# Editing an antibody Fv against a Helicobacter protein

The target was a Helicobacter protein labelled "Genome", or possibly one domain of it.

Target sequence: MPPVFKLDRSYMEFSAILEDGTQQNFRFYDLSDFQSKRLFELSANQGLQGASARMQLEYETIESNLICLNEDAQKAQEYKQEFLNIMQENGKTMDFVSFVQEELAALRAQKKPNLKRS

Starting Fv, numbered sequentially along each chain: VH: QVQLVQSGAEVKKPGASVKVSCKASGYTFTDYTINWVRQATGQGLEWMGGMWPKFDVAGYAQKFQGRVTMTTNTAISTAYMELSSLRSEDTAVYYCVRMPPGLGSWGADDDDDPWGQGTLVTVSS VL: QSVLTQPPSASGTPGQRVTISCSGSSSNIGFFGVSWYQQLPGTAPKLLIYSNKLRPSGVPDRFSGSKSGTSASLAIGGLQSEDEADYYCAAAVGLGRAFDVFGGGTRLTVL

Computed backbone of the complex, before any changes:
């Protein structure tokens, strides 16, 4: 069998309990190279206008990289939007970013080979 | 094993320019950013700017905007930092630092040597 | 002027647990990951903690990091004489991690 080249991006999965008590499963994809490049460029352009554009791009990136894993596509979109709204209304955006960053970094560390041979 | 090896110490007069090199080995050069951090004698660390070789994109701290240029030569895995219009307060040790881009690319590799050895630049009359 | 505020000094005796604080803002620590660096005299800084609490390979588990809101903390348990060094917190500015801002540094003395 020919080798398989994986095209998938790294991601982490988590569950959240929404305001009505329902539990839904979500996936957050790590930044693509192009998302990281755009954020790098805006972060490199320090200033009031650069800060505003960076913050907007950051939120758009969070939104685009989050999916709800509900099998019903309509409900998945509704639950994703509800999660994002609750996150923002409750002031949890920073906590969520920290949570995702830590989980993705830990997953990367687990996958690194421990072999150092010359 | 990851290594960043910098060029040797420099002595410059005010108004001159200095260009410090940082040769990288032991990893895929274009997959990481190279950042430049300086430290005046007895002072703290100060970030100057960063460069991502894959996309040939650089960004500079506001304090250095207009005086600093960061470039790379990917064929030889080497990053450069050039600081112009030097002043005596630019006397410092200059470090290059490898940093991962993105959220999940945040990882210390098992190598614990992401910093160059430092390059002393002395600006005096 | 440092964007991140650290106490300029800290001290402890061998075997004690010492903590070093780092205060920032919602635009850095409150939103992005925190790293900690150790700088021994005459050497380049060395990464101790990344992504708030993760340790690189080879860093003893008596070093631990935490973050709460816009503040971070480095804890050093079982303090040893070789821990005498300068310690810097750092945070990214932006999701792309284009920049780190540094704290002013804390000189730890082991008595």
């Amino acid at each position: 069998m020919p080798p398989v080249f994986k095209l998938d991006r790294s991601y982490m999965e988590f569950s959240a309990i929404l305001e009505d008590g329902t539990q839904q499963n979500f996936r957050f994809y790590d930044l693509s190279d192009f998302q990281s490049k755009r954020l790098f460029e805006l972060s490199a352009n320090q200033g009031l206008q650069g800060a505003s554009a960076r913050m907007q791009l950051e939120y758009e990136t969070i939104e685009s990289n989050l999916i709800c894993l509900n099998e019903d596509a309509q409900k998945a979109q509704e639950y994703k939007q509800e999660f994002l709204n609750i996150m923002q209304e409750n002031g949890k955006t920073m906590d969520f970013v920290s949570f995702v960053q830590e989980e993705l970094a830990a997953l990367r560390a687990q996958k690194k080979p421990n072999l150092k041979r010359s | 094993q990851v290594q960043l090896v910098q060029s040797g110490a420099e002595v410059k007069k005010p108004g001159a320019s200095v260009k410090v090199s940082c040769k990288a080995s032991g990893y895929t050069f274009t997959d990481y950013t190279i950042n430049w951090v300086r430290q005046a004698t007895g002072q703290g660390l100060e970030w100057m700017g960063g460069m991502w070789p894959k996309f040939d994109v650089a960004g500079y701290a506001q304090k250095f905007q207009g005086r600093v240029t960061m470039t790379t030569n990917t064929a030889i895995s080497t990053a450069y930092m050039e600081l112009s219009s030097l002043r005596s307060e630019d006397t410092a040790v200059y470090y290059c630092v490898r940093m991962p881009p993105g959220l999940g690319s945040w990882g210390a590799d098992d190598d614990d040597d992401p910093w160059g050895q430092g390059t002393l630049v002395t600006v005096s009359s | 002027q440092s964007v991140l505020t650290q106490p300029p000094s800290a001290s402890g005796t061998p075997g004690q647990r010492v903590t070093i604080s780092c205060s920032g803002s919602s635009s850095n620590i409150g939103f992005f990951g925190v790293s900690w660096y150790q700088q021994l005299p005459g050497t380049a800084p060395k990464l101790l903690i990344y992504s708030n609490k993760l340790r690189p390979s080879g860093v003893p588990d008596r070093f631990s990091g935490s973050k709460s809101g816009t503040s971070a903390s480095l804890a050093i348990g079982g303090l040893q004489s070789e821990d005498e060094a300068d310690y810097y917190c750092a945070a990214a500015v932006g999701l792309g991690r284009a920049f780190d801002v540094f704290g002013g540094g804390t000189r730890l003395t082991v008595l």

All structures and binding effects described here came from computation, and none was measured.

## The third CDR loops and their neighbours

The first candidate combined heavy L103I, light S26R and light G94A, and left predicted binding about the same. Like leucine, heavy I103 lay against target L31 and Q101, and it added contact with target L104 and backbone hydrogen bonds to target D30 and R108. Light R26 lost the serine's contact with target M94, while light A94 stayed marginal. Gains and losses may have cancelled, and the starting design remained the parent.

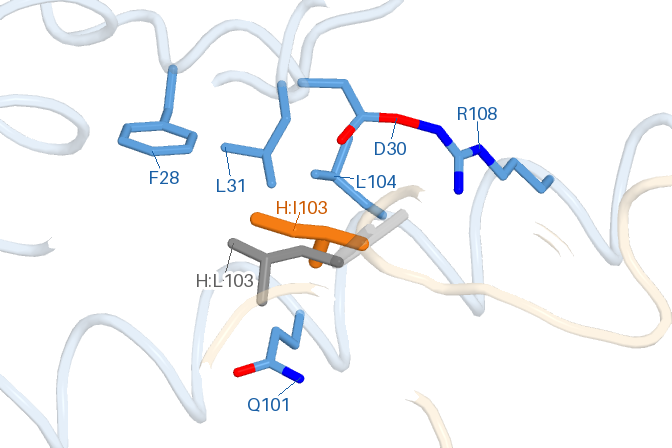
Heavy L103I near target D30, L31, Q101, L104 and R108, with the old side chain gray, the new one orange and target residues blue. Only one of the repeated predictions is pictured each time, with dashes for its possible hydrogen bonds; some don't hold up in repeat predictions, and the text doesn't count them.

Heavy W106L, light F31Y and light V93G together brought no clear predicted change and were not kept. In CDR-L1, phenylalanine had rested on target E58, M94 and V97, whereas tyrosine met target M55. Light G93 lacked the valine's backbone hydrogen bond to target S43, and heavy 106 only grazed the target before and after.

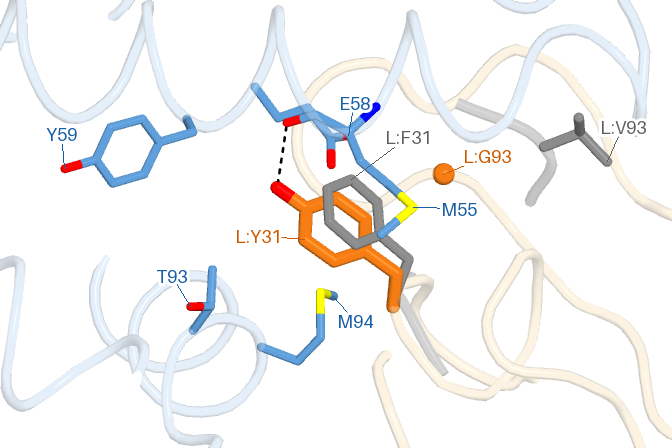
Light F31Y and V93G near target M55, E58 and M94, with the old binder laid onto the new pose.

Heavy A58G, in CDR-H2, left the modelled interface about as good as the parent's. Both residues merely brushed target F40, so the methyl group probably contributed little. The parent stayed.

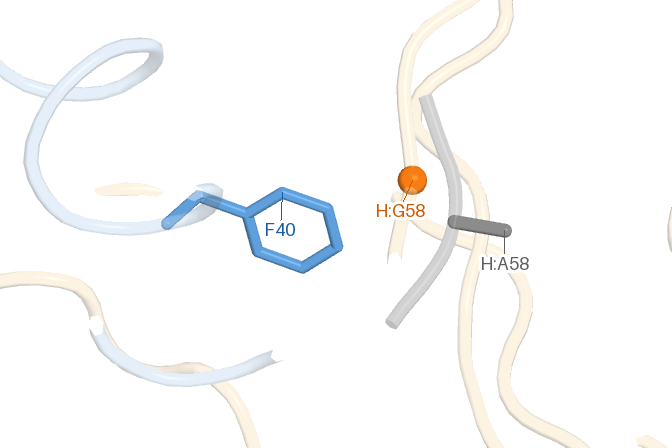
Heavy A58G beside target F40.

Light V93I, in CDR-L3, was predicted to be neutral and was set aside. Its backbone hydrogen bond to target S43 disappeared, as it had with glycine, suggesting that this bond was dispensable.

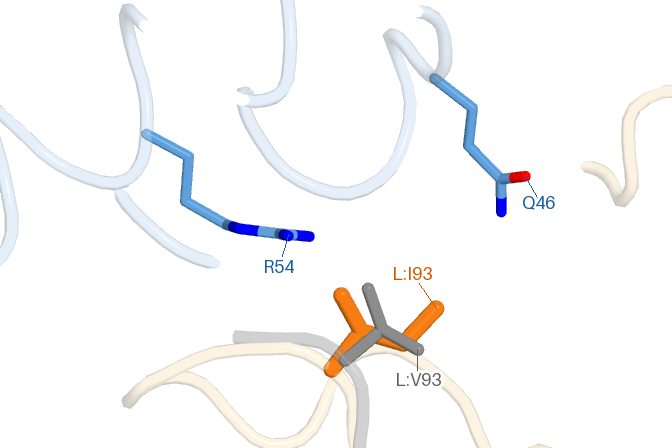
Light V93I near target Q46 and R54.

## Around target Q101 and F40

With light F32R and A98P, the modelled interface improved, and this candidate became the parent. In CDR-L1, phenylalanine had only skimmed target Q101, but arginine hydrogen-bonded to it through both side chain and backbone, a sensible pairing with a polar amide. In CDR-L3, proline kept the alanine's contact with target F40 but not S43. Elsewhere, heavy D109 lost its salt bridge to target K112. This comparison could not apportion the gain between the edits.

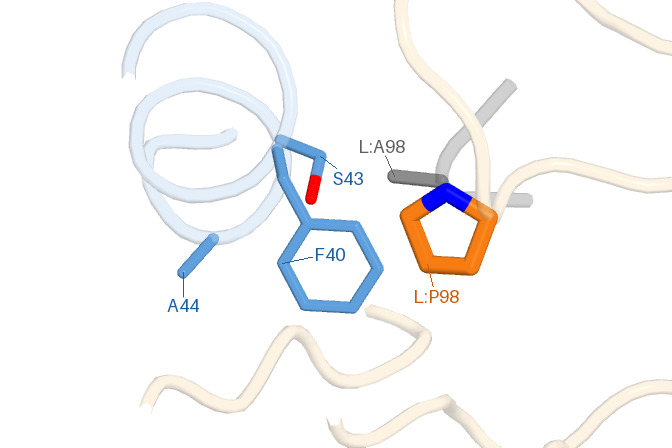
Light A98P near target F40, S43 and A44.

Heavy L103W, in CDR-H3, was predicted to impair binding and was dropped. Leucine had touched target L31 and made a backbone hydrogen bond to target D30. Tryptophan gave up that bond and spread across target F28, L31, L39, V97 and Q101, while light R32 lost its hydrogen bonds to Q101. The bulky ring may have bought packing at the expense of more useful polar contacts.

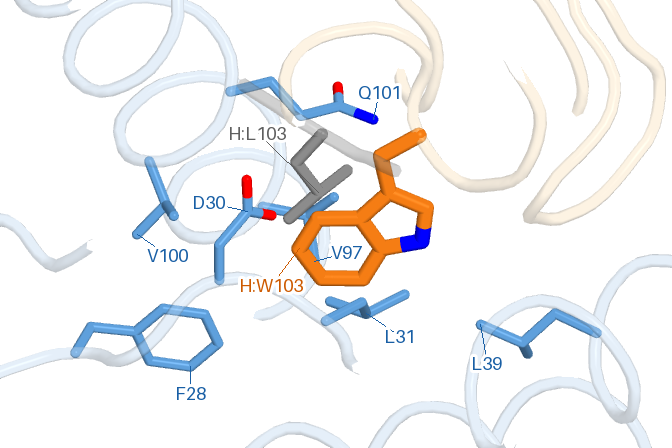
Heavy L103W among target F28, L31, L39, V97 and Q101.

Combining heavy F55R with light R97V and P98Y produced a large predicted loss. In the parent, which was retained, heavy F55 lay against target D33 and K37, light P98 sat on target F40, and light R97 grazed that ring. The candidate could not be placed reliably on the target, so no new contacts could explain the loss or single out an edit.

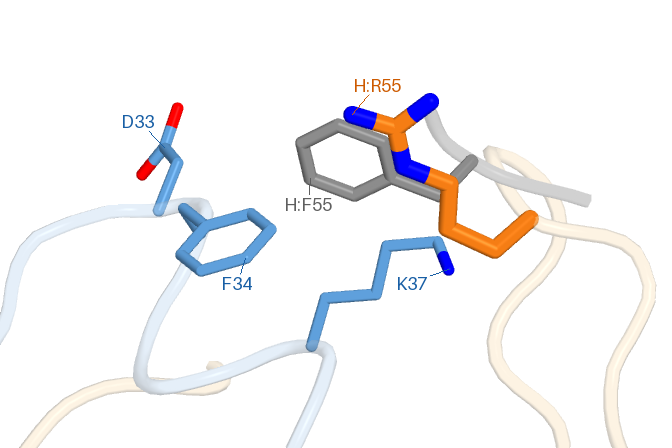
Heavy F55R near target D33, F34 and K37.

## CDR-L1 and the interface rim

Light F31Y alone gave a predicted gain and was carried forward. The ring kept its packing on target E58, M94 and V97 and added a hydrogen bond to E58, as a hydroxyl beside a carboxylate can. Its backbone also bonded to that of target S98. The same edit had sat differently in an earlier, neutral combination, so its value seemed to depend on its surroundings.

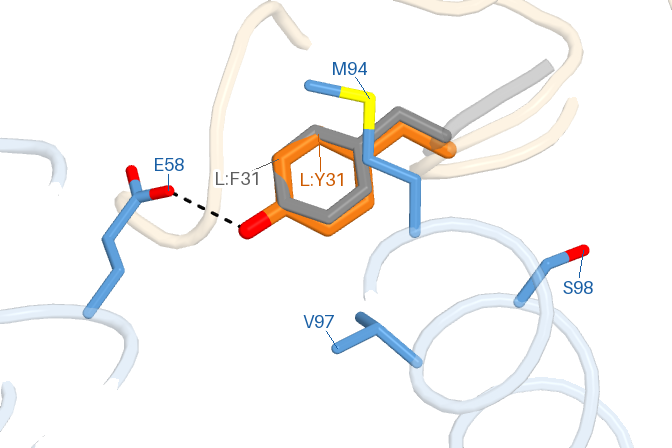
Light F31Y with target E58, M94, V97 and S98.

Heavy W106L by itself made no appreciable difference to predicted binding and was not adopted. This CDR-H3 tryptophan had only brushed target S10 and D30, and leucine found no lasting partner, so there was apparently little to lose.

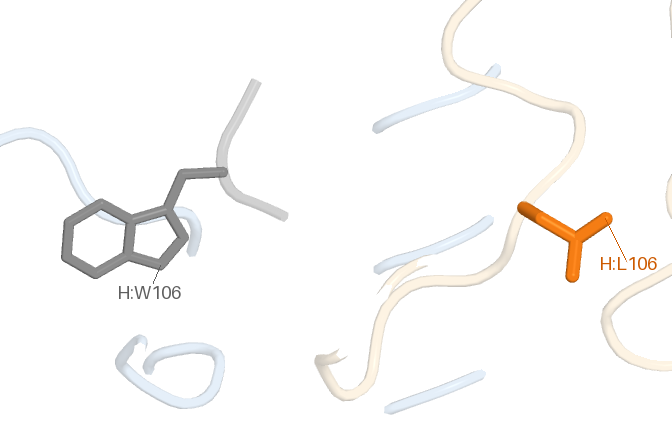
Heavy W106L, with the old binder laid onto the new pose and no target residue close enough to draw.

On the reversion light R32F, the modelled interface deteriorated sharply. The hydrogen bonds to target Q101 vanished, phenylalanine made only glancing contacts, and neighbouring light Y31 let go of target E58. This isolated the importance of the arginine, which probably both engaged Q101 and held the loop in position. It stayed in the parent.

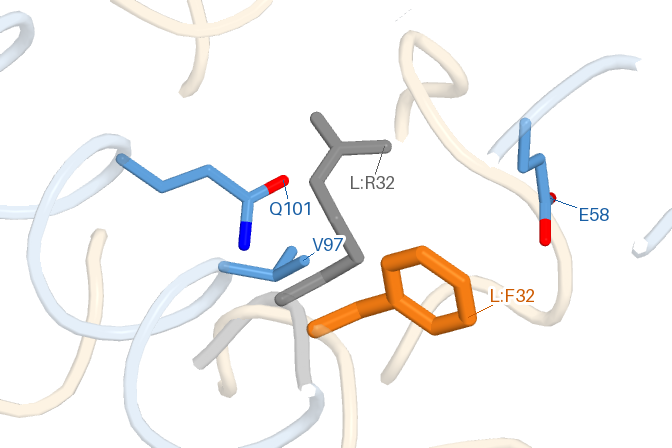
Light R32F near target E58, V97 and Q101.

Light R55E reversed a charge in CDR-L2 with essentially no predicted effect. Arginine had no stable target partner and glutamate scarcely reached target R117, consistent with a peripheral site. The edit was left behind.

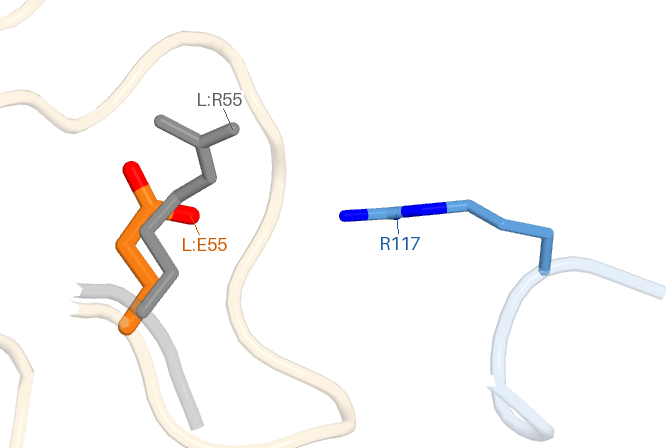
Light R55E near target R117.

## The patch around target L31 and L39

Light L95I, in CDR-L3, led to a predicted loss and was discarded. Isoleucine preserved the packing on target L39 and E58 and the backbone hydrogen bond to E58, and even reached target L31 and V97. The contacts did not explain the result, though branching nearer the backbone might have suited the loop less well.

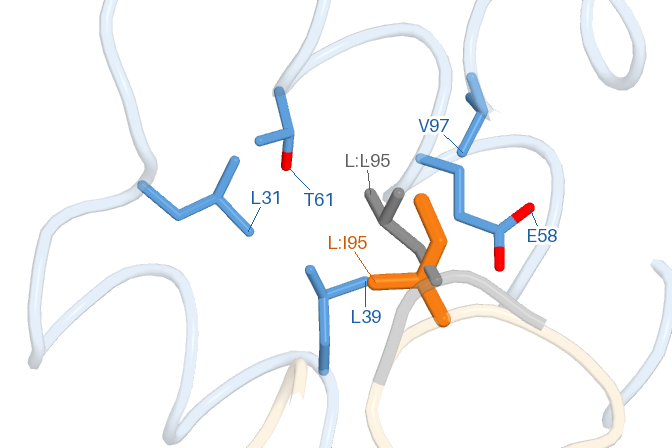
Light L95I among target L31, L39, E58, T61 and V97.

Heavy L103V with light R55N was predicted to impair binding severely, so the parent stood. The shorter valine still touched target Q101 but no longer L31. Light Y31 also came off target V97, light R32 lost its backbone bond to target Q101, and light K67 lost its bond to target S98. Light 55 remained out of contact and had tolerated glutamate, making valine the likelier cause, although it was never tested alone.

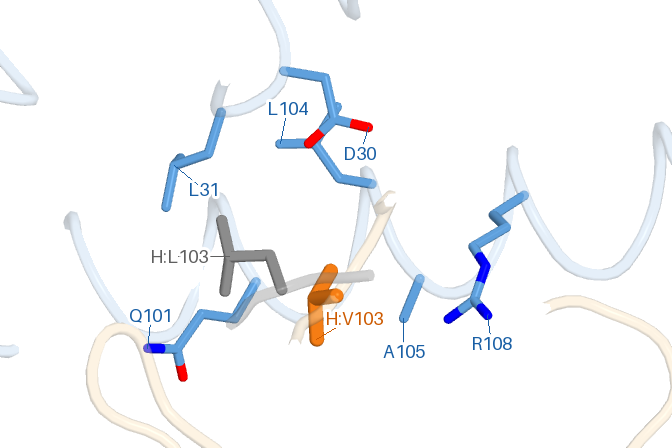
Heavy L103V near target L31, Q101 and L104.

## CDR-H2 and the light-chain loops

Heavy M51K and V57F made the modelled interface deteriorate greatly, and neither was kept. Heavy 51 still grazed target F40, and heavy 57 still lay against target F40 and E41, so the contacts offered no explanation. A new charge or a larger ring may have been hard for CDR-H2 to accommodate.

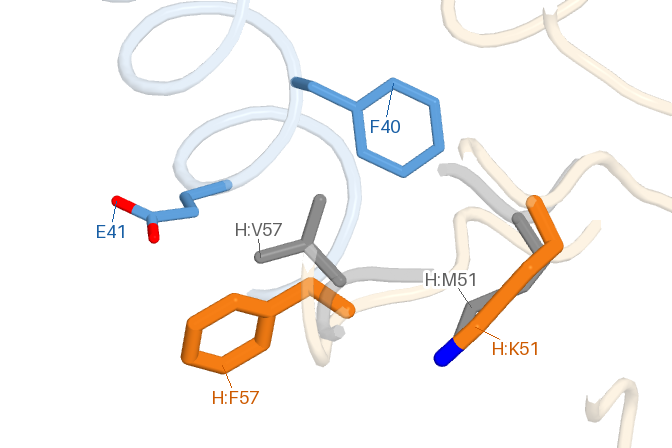
Heavy V57F and M51K beside target F40 and E41.

Heavy W52Y, light G94H and light F99L were together predicted to improve binding, and all entered the parent. In CDR-H2, tryptophan had spanned target D33, S36, K37 and F40, while tyrosine kept only F40. In CDR-L3, histidine settled against target R54, which glycine had hardly reached, and leucine gave up the phenylalanine's contact with target Q46. Heavy D109 gained a salt bridge to target R108, and light R97 a hydrogen bond to target S43. The new interactions may have outweighed the lost packing, but no single edit could be credited.

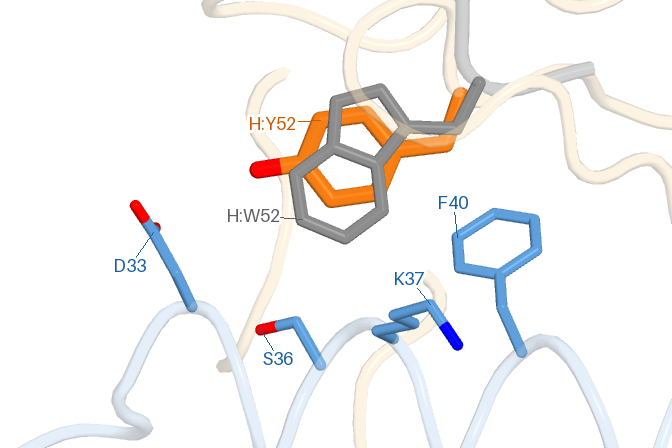
Heavy W52Y near target D33, S36, K37 and F40.

Light Y50W, N52K and L95I brought a large predicted loss and were rejected. The framework tryptophan pressed against target Q101 and A105, where tyrosine had made little contact. However, light K52 lost the asparagine's hydrogen bond to target E102 and formed no salt bridge in its place. Light I95 traded target T61 for V97 and lost its backbone bond to target E58, and light R32 lost its own to target Q101. L95I had been unfavorable alone, but its share here was unresolved.

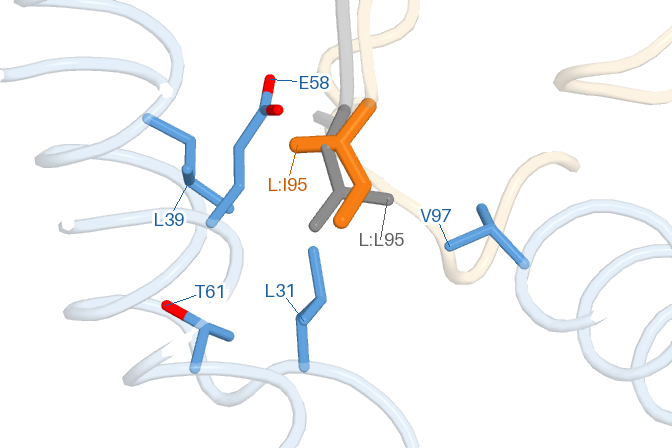
Light L95I with target L31, L39, E58, T61 and V97.

## The whole interface

The best design carried heavy W52Y and light F31Y, F32R, G94H, A98P and F99L. Its interface was modelled with confidence and represented a large predicted gain over the start.

Final sequence: VH: QVQLVQSGAEVKKPGASVKVSCKASGYTFTDYTINWVRQATGQGLEWMGGMYPKFDVAGYAQKFQGRVTMTTNTAISTAYMELSSLRSEDTAVYYCVRMPPGLGSWGADDDDDPWGQGTLVTVSS VL: QSVLTQPPSASGTPGQRVTISCSGSSSNIGYRGVSWYQQLPGTAPKLLIYSNKLRPSGVPDRFSGSKSGTSASLAIGGLQSEDEADYYCAAAVHLGRPLDVFGGGTRLTVL

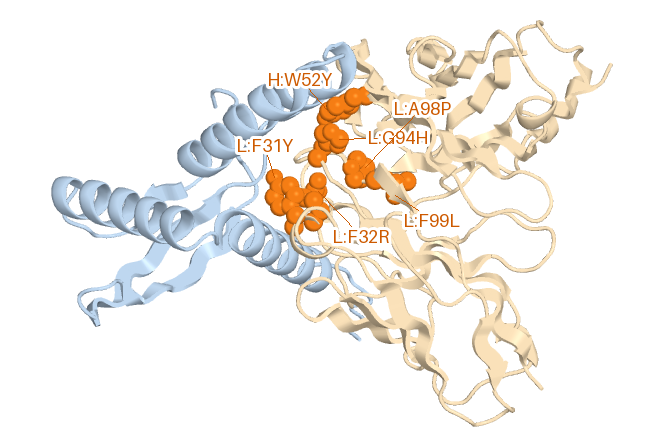
The final complex, with the target pale blue, the binder pale orange and side chains that differ from the start as orange spheres.

The predictions most clearly favored hydrogen-bonding side chains in CDR-L1: arginine at light 32 for target Q101, and tyrosine at light 31 to bond with target E58 while covering M94 and V97. They favored leucine at light 95, against target L39, E58 and T61, and a medium-sized aliphatic residue at heavy 103, against target L31 and Q101.

Less directly tested support came from heavy T33, Y52 and V57 and light R97 around target F40, heavy F55 on target D33 and K37, and light H94 on target R54. Complementary charges paired heavy K54 with target D33 and heavy D109 with target R108 and K112, while light N52 and K67 hydrogen-bonded to target E102 and S98, respectively.

The predictions argued against phenylalanine at light 32, isoleucine at light 95 and tryptophan at heavy 103. From combined edits only, they also cautioned against valine at heavy 103, new positive charges in CDR-H2 and added bulk at heavy 57. Extra packing was not favored when it came at the cost of the CDR-L1 hydrogen bonds to target Q101 or E58.